Substitutions in a minibinder against a HotDog ACOT-type protein

The starting design was a 66-residue minibinder set against a HotDog ACOT-type domain-containing protein from Olsenella. Its first strand paired with a target strand, while its helix lay against a target helix and reached the neighbouring loops. Structures and effects on binding were all computed, and none was measured.

Target sequence: MLLSRNVAGPHASREAPRPVQPLVTHRFVATGELNHHGTLFGTVMAQWFVEAAFLCAVDTVGDSDSVVFVRLHDMDFVTPVHLGETLRFEAVPLVAGTTSLTVHARARVGERPVTRGFVTFVHVDGQGRPLPHGLRLEPSSDEERSLVREVQSYLGA

Starting design: EDFRYRLRIEVISYDPEENEAVVEVIVEDPDGDIVSARRLVIRASTDPEKIREVLATVEDVLDDAF

The predicted pose of the binder on its target:
């Protein structure tokens, strides 16, 4: 039950989960999204951040109607974004509980970091009750292990 | 890493009879001081655009300061 979806995938049941490639989304900043400073509204940036993480969660779990937002934790606003710039969001599934999935996301303009953080979603059934997703995630790099330690400090505090 | 603001949003309770969630929104500065804290009741939804209602409660902090 708990891990059967990953085990029942296209490969042998005893294989370790493979590293997941980031899901990439882009947003172009146009005049309608700017405050009186000429920078992207912070609320628009946060909306796009959650949407990027949501797309990653849907891609990971497989159904947009079965994933609900429960926590944004902690989204950093690092640098402002200006008219004509393109944000590149990268999102990865990072930590899987039994029913929960925590996504790490970050965005940049070129090489300039703009925002980063974590979003937790819960897999649910047709009545909105938490449902095991059957996923198993293992960090595959030192960066991923560091991110896991960071998010666990937020969740365990 | 330096940041200007840090945003947290959490669904802290859900009433299935009314389909309502209580949501907490906190904005902190780099010193860890809370510059905005809000709690609101919203109708629960799986639509990610629903987060706009939550973000509206802190737009005065997020939209003009950065």

The first step made Tyr5Gly + Asp63Asn in the binder. Tyr5 had rested on the target's Phe77, and Asp63 had hydrogen-bonded to its Asn35, Gly42 and Thr43. Predicted affinity decreased. Asn63 preserved those bonds, whereas glycine kept only a backbone bond to Phe77, so lost packing may have contributed.

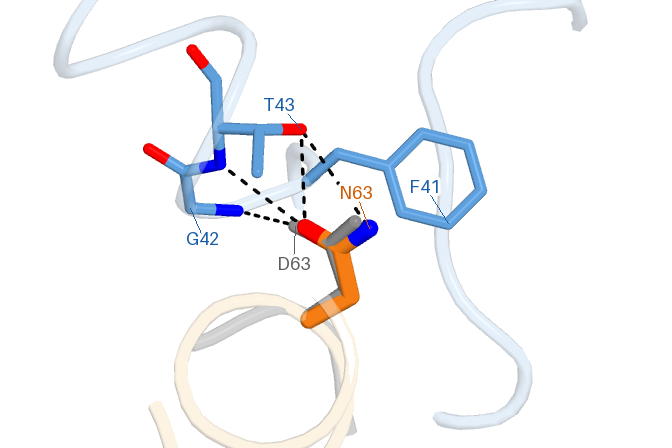
Asp63Asn beside the target's Phe41, Gly42 and Thr43, with the old side chain gray, the new one orange and target residues blue. These views use one predicted model apiece and draw its polar contacts as dashes; the text follows the consensus of the predictions, so the two can differ.

Phe3Met + Tyr5Ala replaced the rings lying against the target's Asp76, Val78 and Phe77. This lowered predicted affinity. Both new residues reached the same partners, though perhaps less snugly than flat rings, and binder residues 62 and 63 lost some hydrogen bonds.

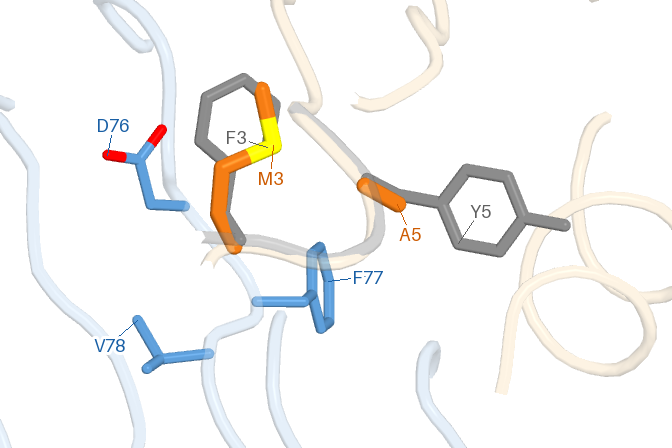
Phe3Met + Tyr5Ala with the target's Asp76, Phe77 and Val78.

Glu10Val + Asp47Ser changed a glutamate salt-bridged to the target's Arg71 and an aspartate with no steady partner. Predicted affinity held level, and the starting design was retained. Valine still lay against Arg71, suggesting that the charge pairing was dispensable.

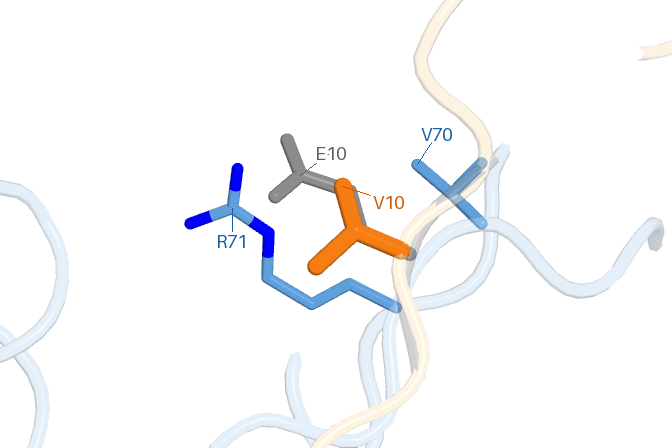
Glu10Val with the target's Val70 and Arg71.

In Arg4Leu + Asp63Asn, the outgoing arginine had made only a backbone bond to the target's Phe77, and the aspartate had bonded around its Thr43. The result was a decrease in predicted affinity. Asn63 kept its partners and Leu4 reached the target's Val78, but the binder's Phe66 lost Val78 and Thr79, possibly cancelling that gain.

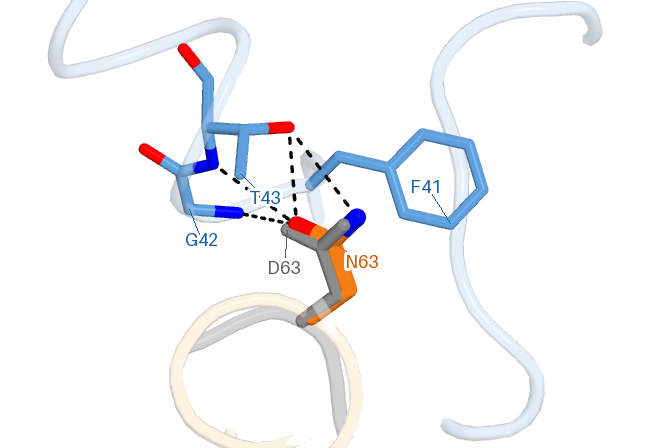
Asp63Asn near the target's Phe41, Gly42 and Thr43.

Arg4Leu + Tyr5Gly altered both residues whose backbones bonded to the target's Phe77. Predicted affinity fell. Leucine spread along the target from Phe77 to Pro80, but the tyrosine packing was gone, and the binder's Phe3 and Phe66 both left Val78. The leucine may have displaced better contacts.

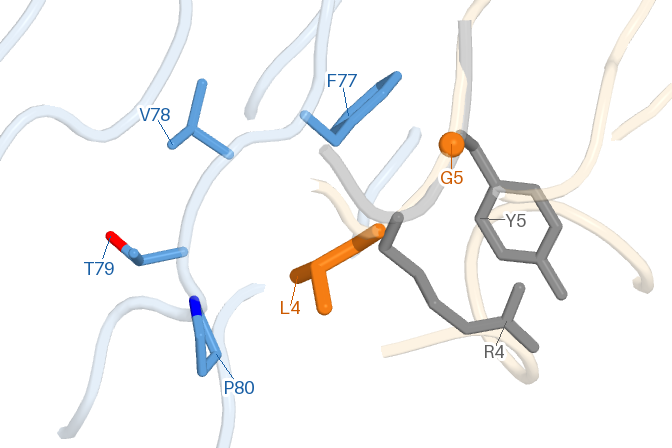
Arg4Leu + Tyr5Gly with the target's Phe77, Val78, Thr79 and Pro80.

Pro48Met + Arg52Ser changed the binder's helix, where the proline had touched the target's Phe54 and the arginine its Gln47. Predicted affinity increased, making this the best design so far. Methionine lay across the target's Gln47, Val50 and Glu51, while serine only grazed Gln47. The binder's Asp47 gained a hydrogen bond to the backbone of target Phe69, and its Glu49 no longer sat near the like-charged Glu51. A long, flexible side chain with a smaller neighbour probably let the helix settle better, though neither substitution was tested alone.

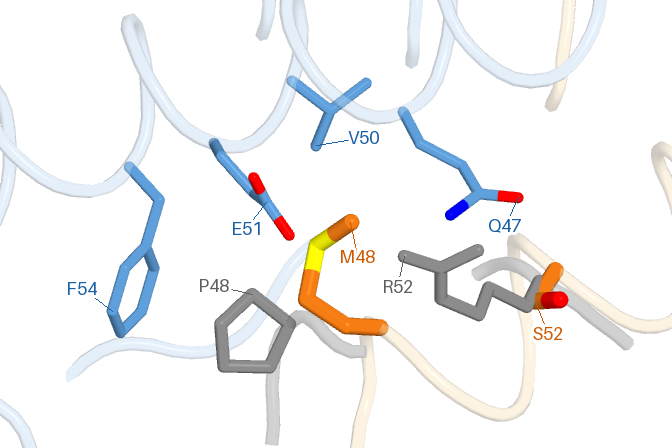
Pro48Met + Arg52Ser with the target's Gln47, Val50, Glu51 and Phe54.

On that new background, Phe3Ile + Arg4Leu replaced the ring against the target's Asp76 and Val78 and the arginine bonded to its Phe77 backbone. The pair reduced predicted affinity. Leucine added contacts from Phe77 to Thr79, but Ile3 reached only Asp76 and the binder's Phe66 also lost Val78, which may have outweighed them.

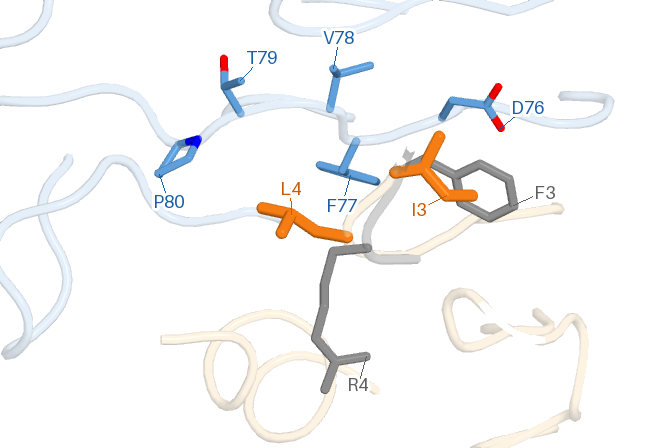
Phe3Ile + Arg4Leu with the target's Asp76 through Pro80.

Phe3Ile + Asp63Asn removed the same ring, along with an aspartate now bonded to the target's Asn35, His37 and Gly42. Predicted affinity went down. Asn63 gave up His37 and gained Thr43, while isoleucine again missed Val78, perhaps for lack of reach.

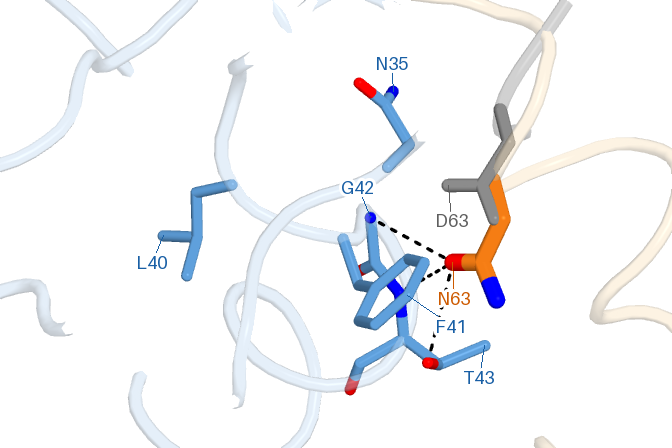
Asp63Asn with the target's Asn35 and Leu40 through Thr43.

Tyr5Gly + Ile51Val trimmed a tyrosine that now made only its backbone bond to the target's Phe77, and an isoleucine resting on its Val50 and Phe69. A drop in predicted affinity followed. Those contacts survived, but the binder's Phe3 left Val78; glycine may have loosened the strand.

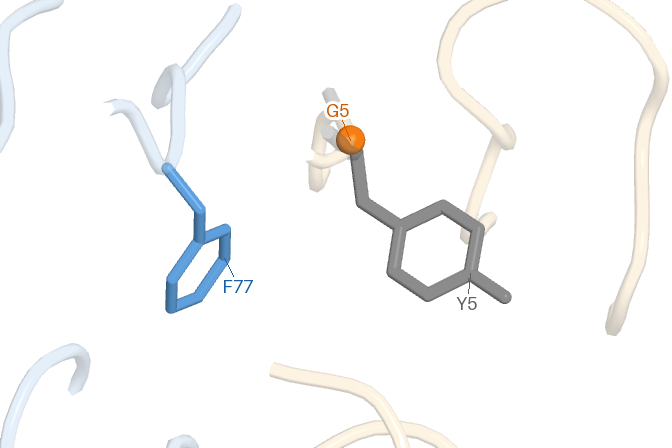
Tyr5Gly beside the target's Phe77.

Arg4Leu + Tyr5Gly was then tried on the best design so far, where both old residues were backbone-bonded to the target's Phe77. Predicted affinity decreased here too. Leucine again covered Phe77 to Pro80 as the binder's Phe3 and Phe66 lost Val78, consistent with an unhelpful exchange.

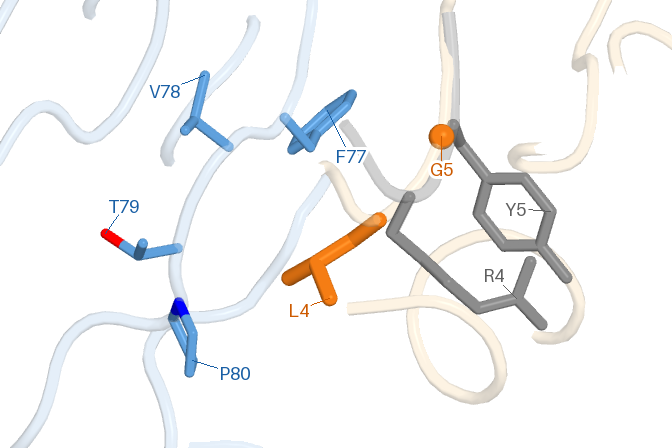
Arg4Leu + Tyr5Gly along the target's Phe77 through Pro80.

Tyr5Gly + Arg8Asn combined removal of the tyrosine beside the target's Phe77 with replacement of an arginine lying on its Asp74. Predicted affinity was essentially unchanged, and neither was kept. Asn8 touched the target's His73 and bonded to the Asp74 backbone. This may have offset the glycine, or glycine may cost little by itself.

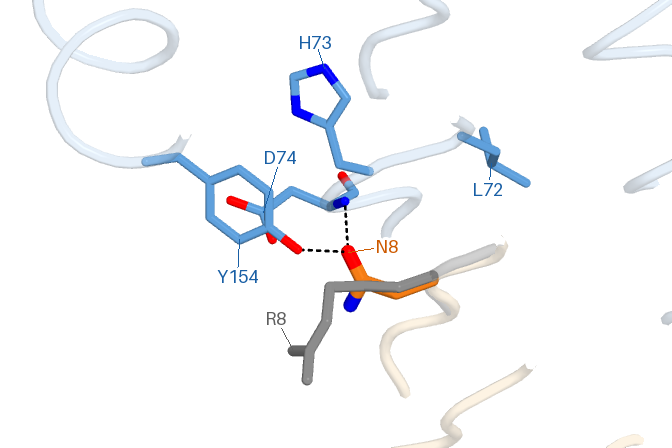
Arg8Asn with the target's Leu72, His73, Asp74 and Tyr154.

Asp2Glu + Arg8Ala changed an aspartate that just brushed the target's Val78 and the arginine on its Asp74. Predicted affinity stayed about the same, so the pair was set aside. Both new residues made only marginal contact, suggesting that position 8 did not need a long side chain.

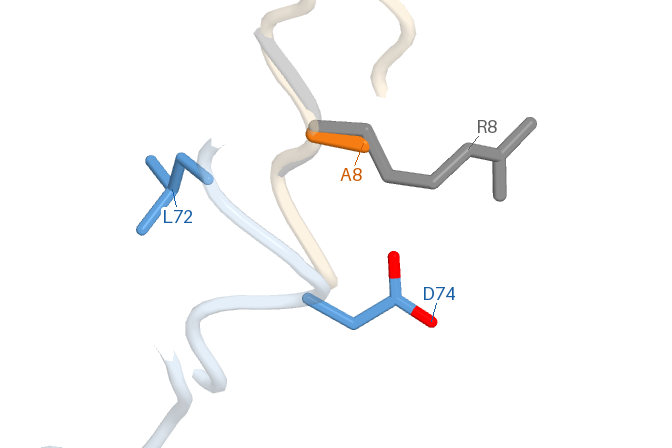
Arg8Ala with the target's Leu72 and Asp74.

Ile9Tyr + Ile51Leu replaced the isoleucines that met at the target's Phe69, with Ile9 also touching its Leu72 and Ile51 its Val50. Predicted affinity decreased sharply. Those partners remained and Leu51 added the target's Gln47, although the binder's Val11 lost Phe69. The contacts hardly explain so large a fall; a bulky, polar-tipped tyrosine beside a reshaped neighbour may have crowded this hydrophobic patch.

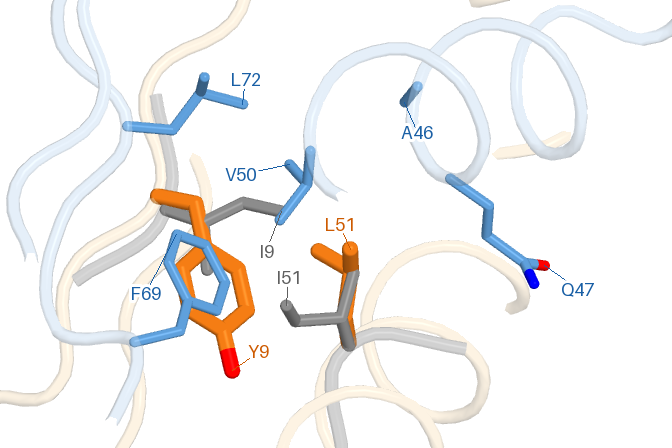
Ile9Tyr + Ile51Leu with the target's Ala46, Gln47, Val50, Phe69 and Leu72.

Phe3Val + Glu59His exchanged the ring on the target's Asp76 and Val78 and a glutamate against its Thr43. Predicted affinity declined. Histidine added the target's Phe41, but valine, like isoleucine, fell short of Val78, a plausible contributor.

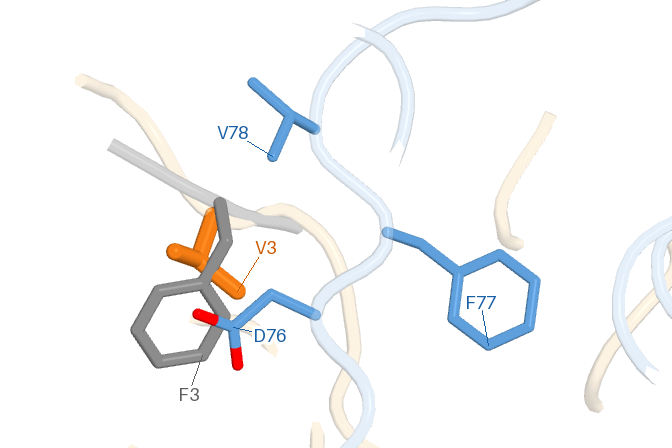
Phe3Val with the target's Asp76, Phe77 and Val78.

Lys50Leu + Asp63Asn changed a lysine with no steady target contact and the aspartate bonded to the target's Asn35, His37 and Gly42. Predicted affinity rose, and this became the best design so far. Asn63 bonded to Asn35, Gly42 and Thr43, and the binder's Leu62 regained a backbone bond to Gly42. Leu50 had no steady partner either. Since Asn63 had accompanied decreases earlier, leucine may have helped indirectly by steadying the helix, but its share was not isolated.

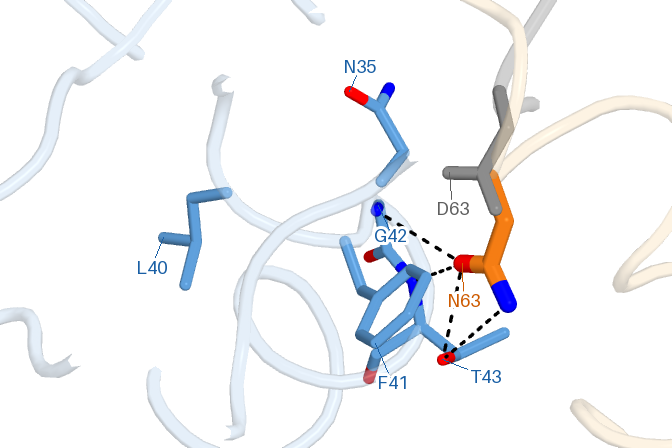
Asp63Asn against the target's Asn35 and Leu40 through Thr43.

From there, Arg8Asn + Glu10Val replaced an arginine now salt-bridged to the target's Asp74 and a glutamate lying on its Arg71. Predicted affinity barely moved, and the pair was not adopted. Asn8 hydrogen-bonded to Asp74 and Val10 stayed against Arg71, so neither position appeared to need a charge.

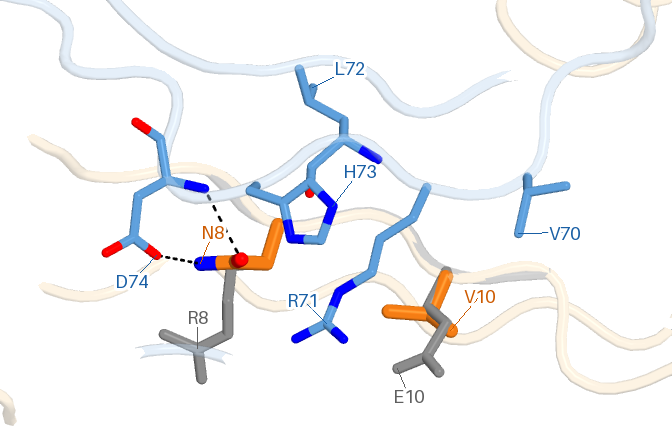
Arg8Asn + Glu10Val with the target's Val70 through Asp74.

Arg4Leu + Asp47Ser changed the arginine backbone-bonded to the target's Phe77 and an aspartate that touched its Val68 and bonded to the Phe69 backbone. There was no appreciable change in predicted affinity, and neither was carried forward. Serine preserved the Phe69 bond, so a small hydroxyl apparently sufficed. Leucine once more gained Val78 as the binder's Phe66 lost it.

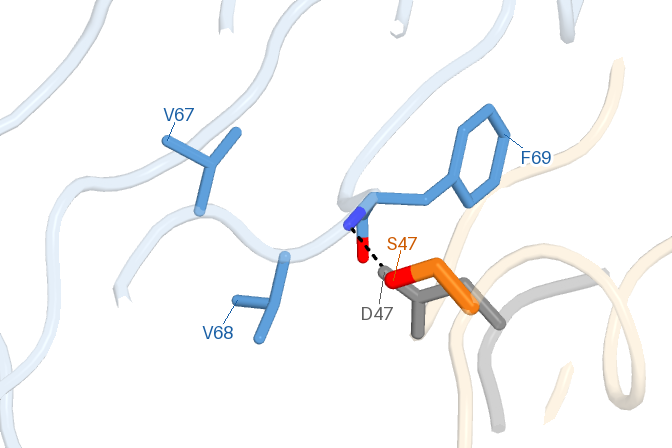
Asp47Ser with the target's Val67, Val68 and Phe69.

Phe3Tyr + Ile51Val altered the ring on the target's Asp76 and Val78 and the isoleucine on its Val50 and Phe69. Predicted affinity remained level, so the best design so far stood. All those contacts persisted, probably because tyrosine kept the ring and valine the branched, hydrophobic shape.

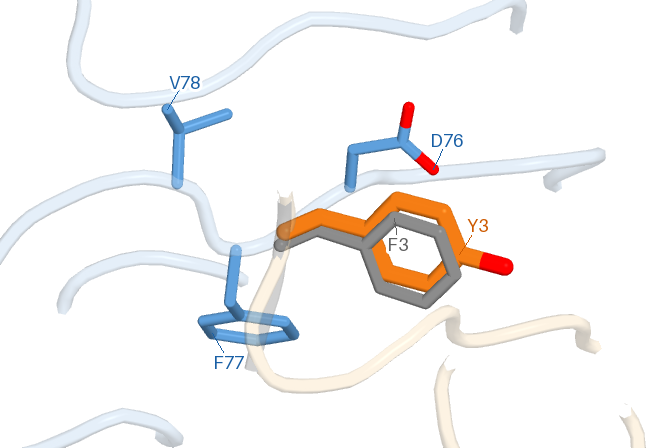
Phe3Tyr with the target's Asp76, Phe77 and Val78.

The best design overall carried Pro48Met + Lys50Leu + Arg52Ser + Asp63Asn, with a confidently modelled interface and higher predicted affinity than the start.

Final design: EDFRYRLRIEVISYDPEENEAVVEVIVEDPDGDIVSARRLVIRASTDMELISEVLATVEDVLNDAF

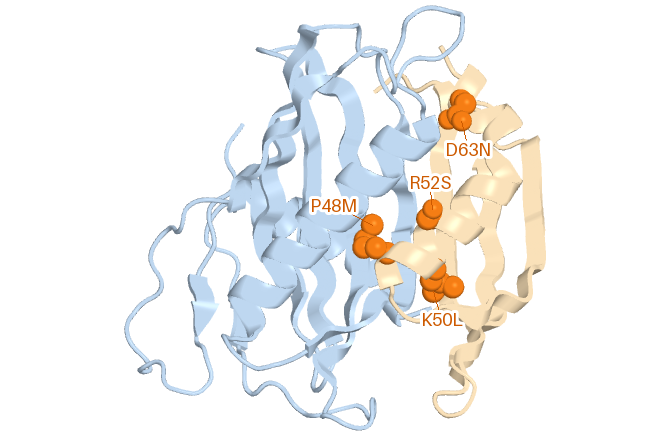
The whole final complex, with the target pale blue, the binder pale orange and side chains differing from the start as orange spheres.

For this target, the predictions favor a binder strand paired with the target's Val70 to Phe77, with hydrophobic side chains at binder positions 7, 9 and 11. They favor an aromatic ring at position 3 against the target's Asp76 and Val78, and isoleucine at 9 with isoleucine or valine at 51 around its Phe69. Along the binder's helix, they favor methionine at 48 with serine at 52, leucine at 50 with asparagine at 63, and a hydrogen-bonding side chain at 47. The binder's Leu55, Leu62 and Phe66 supplied further packing but were never varied, and charge at 8 and 10 seemed optional.

The predictions argue against non-aromatic residues at position 3 and, most strongly, against tyrosine at 9 together with leucine at 51. Leucine at 4 and glycine or alanine at 5 never accompanied a gain, and Leu4 consistently came with Phe66 leaving the target's Val78, so extra contact there is best not sought at the expense of the existing aromatic packing.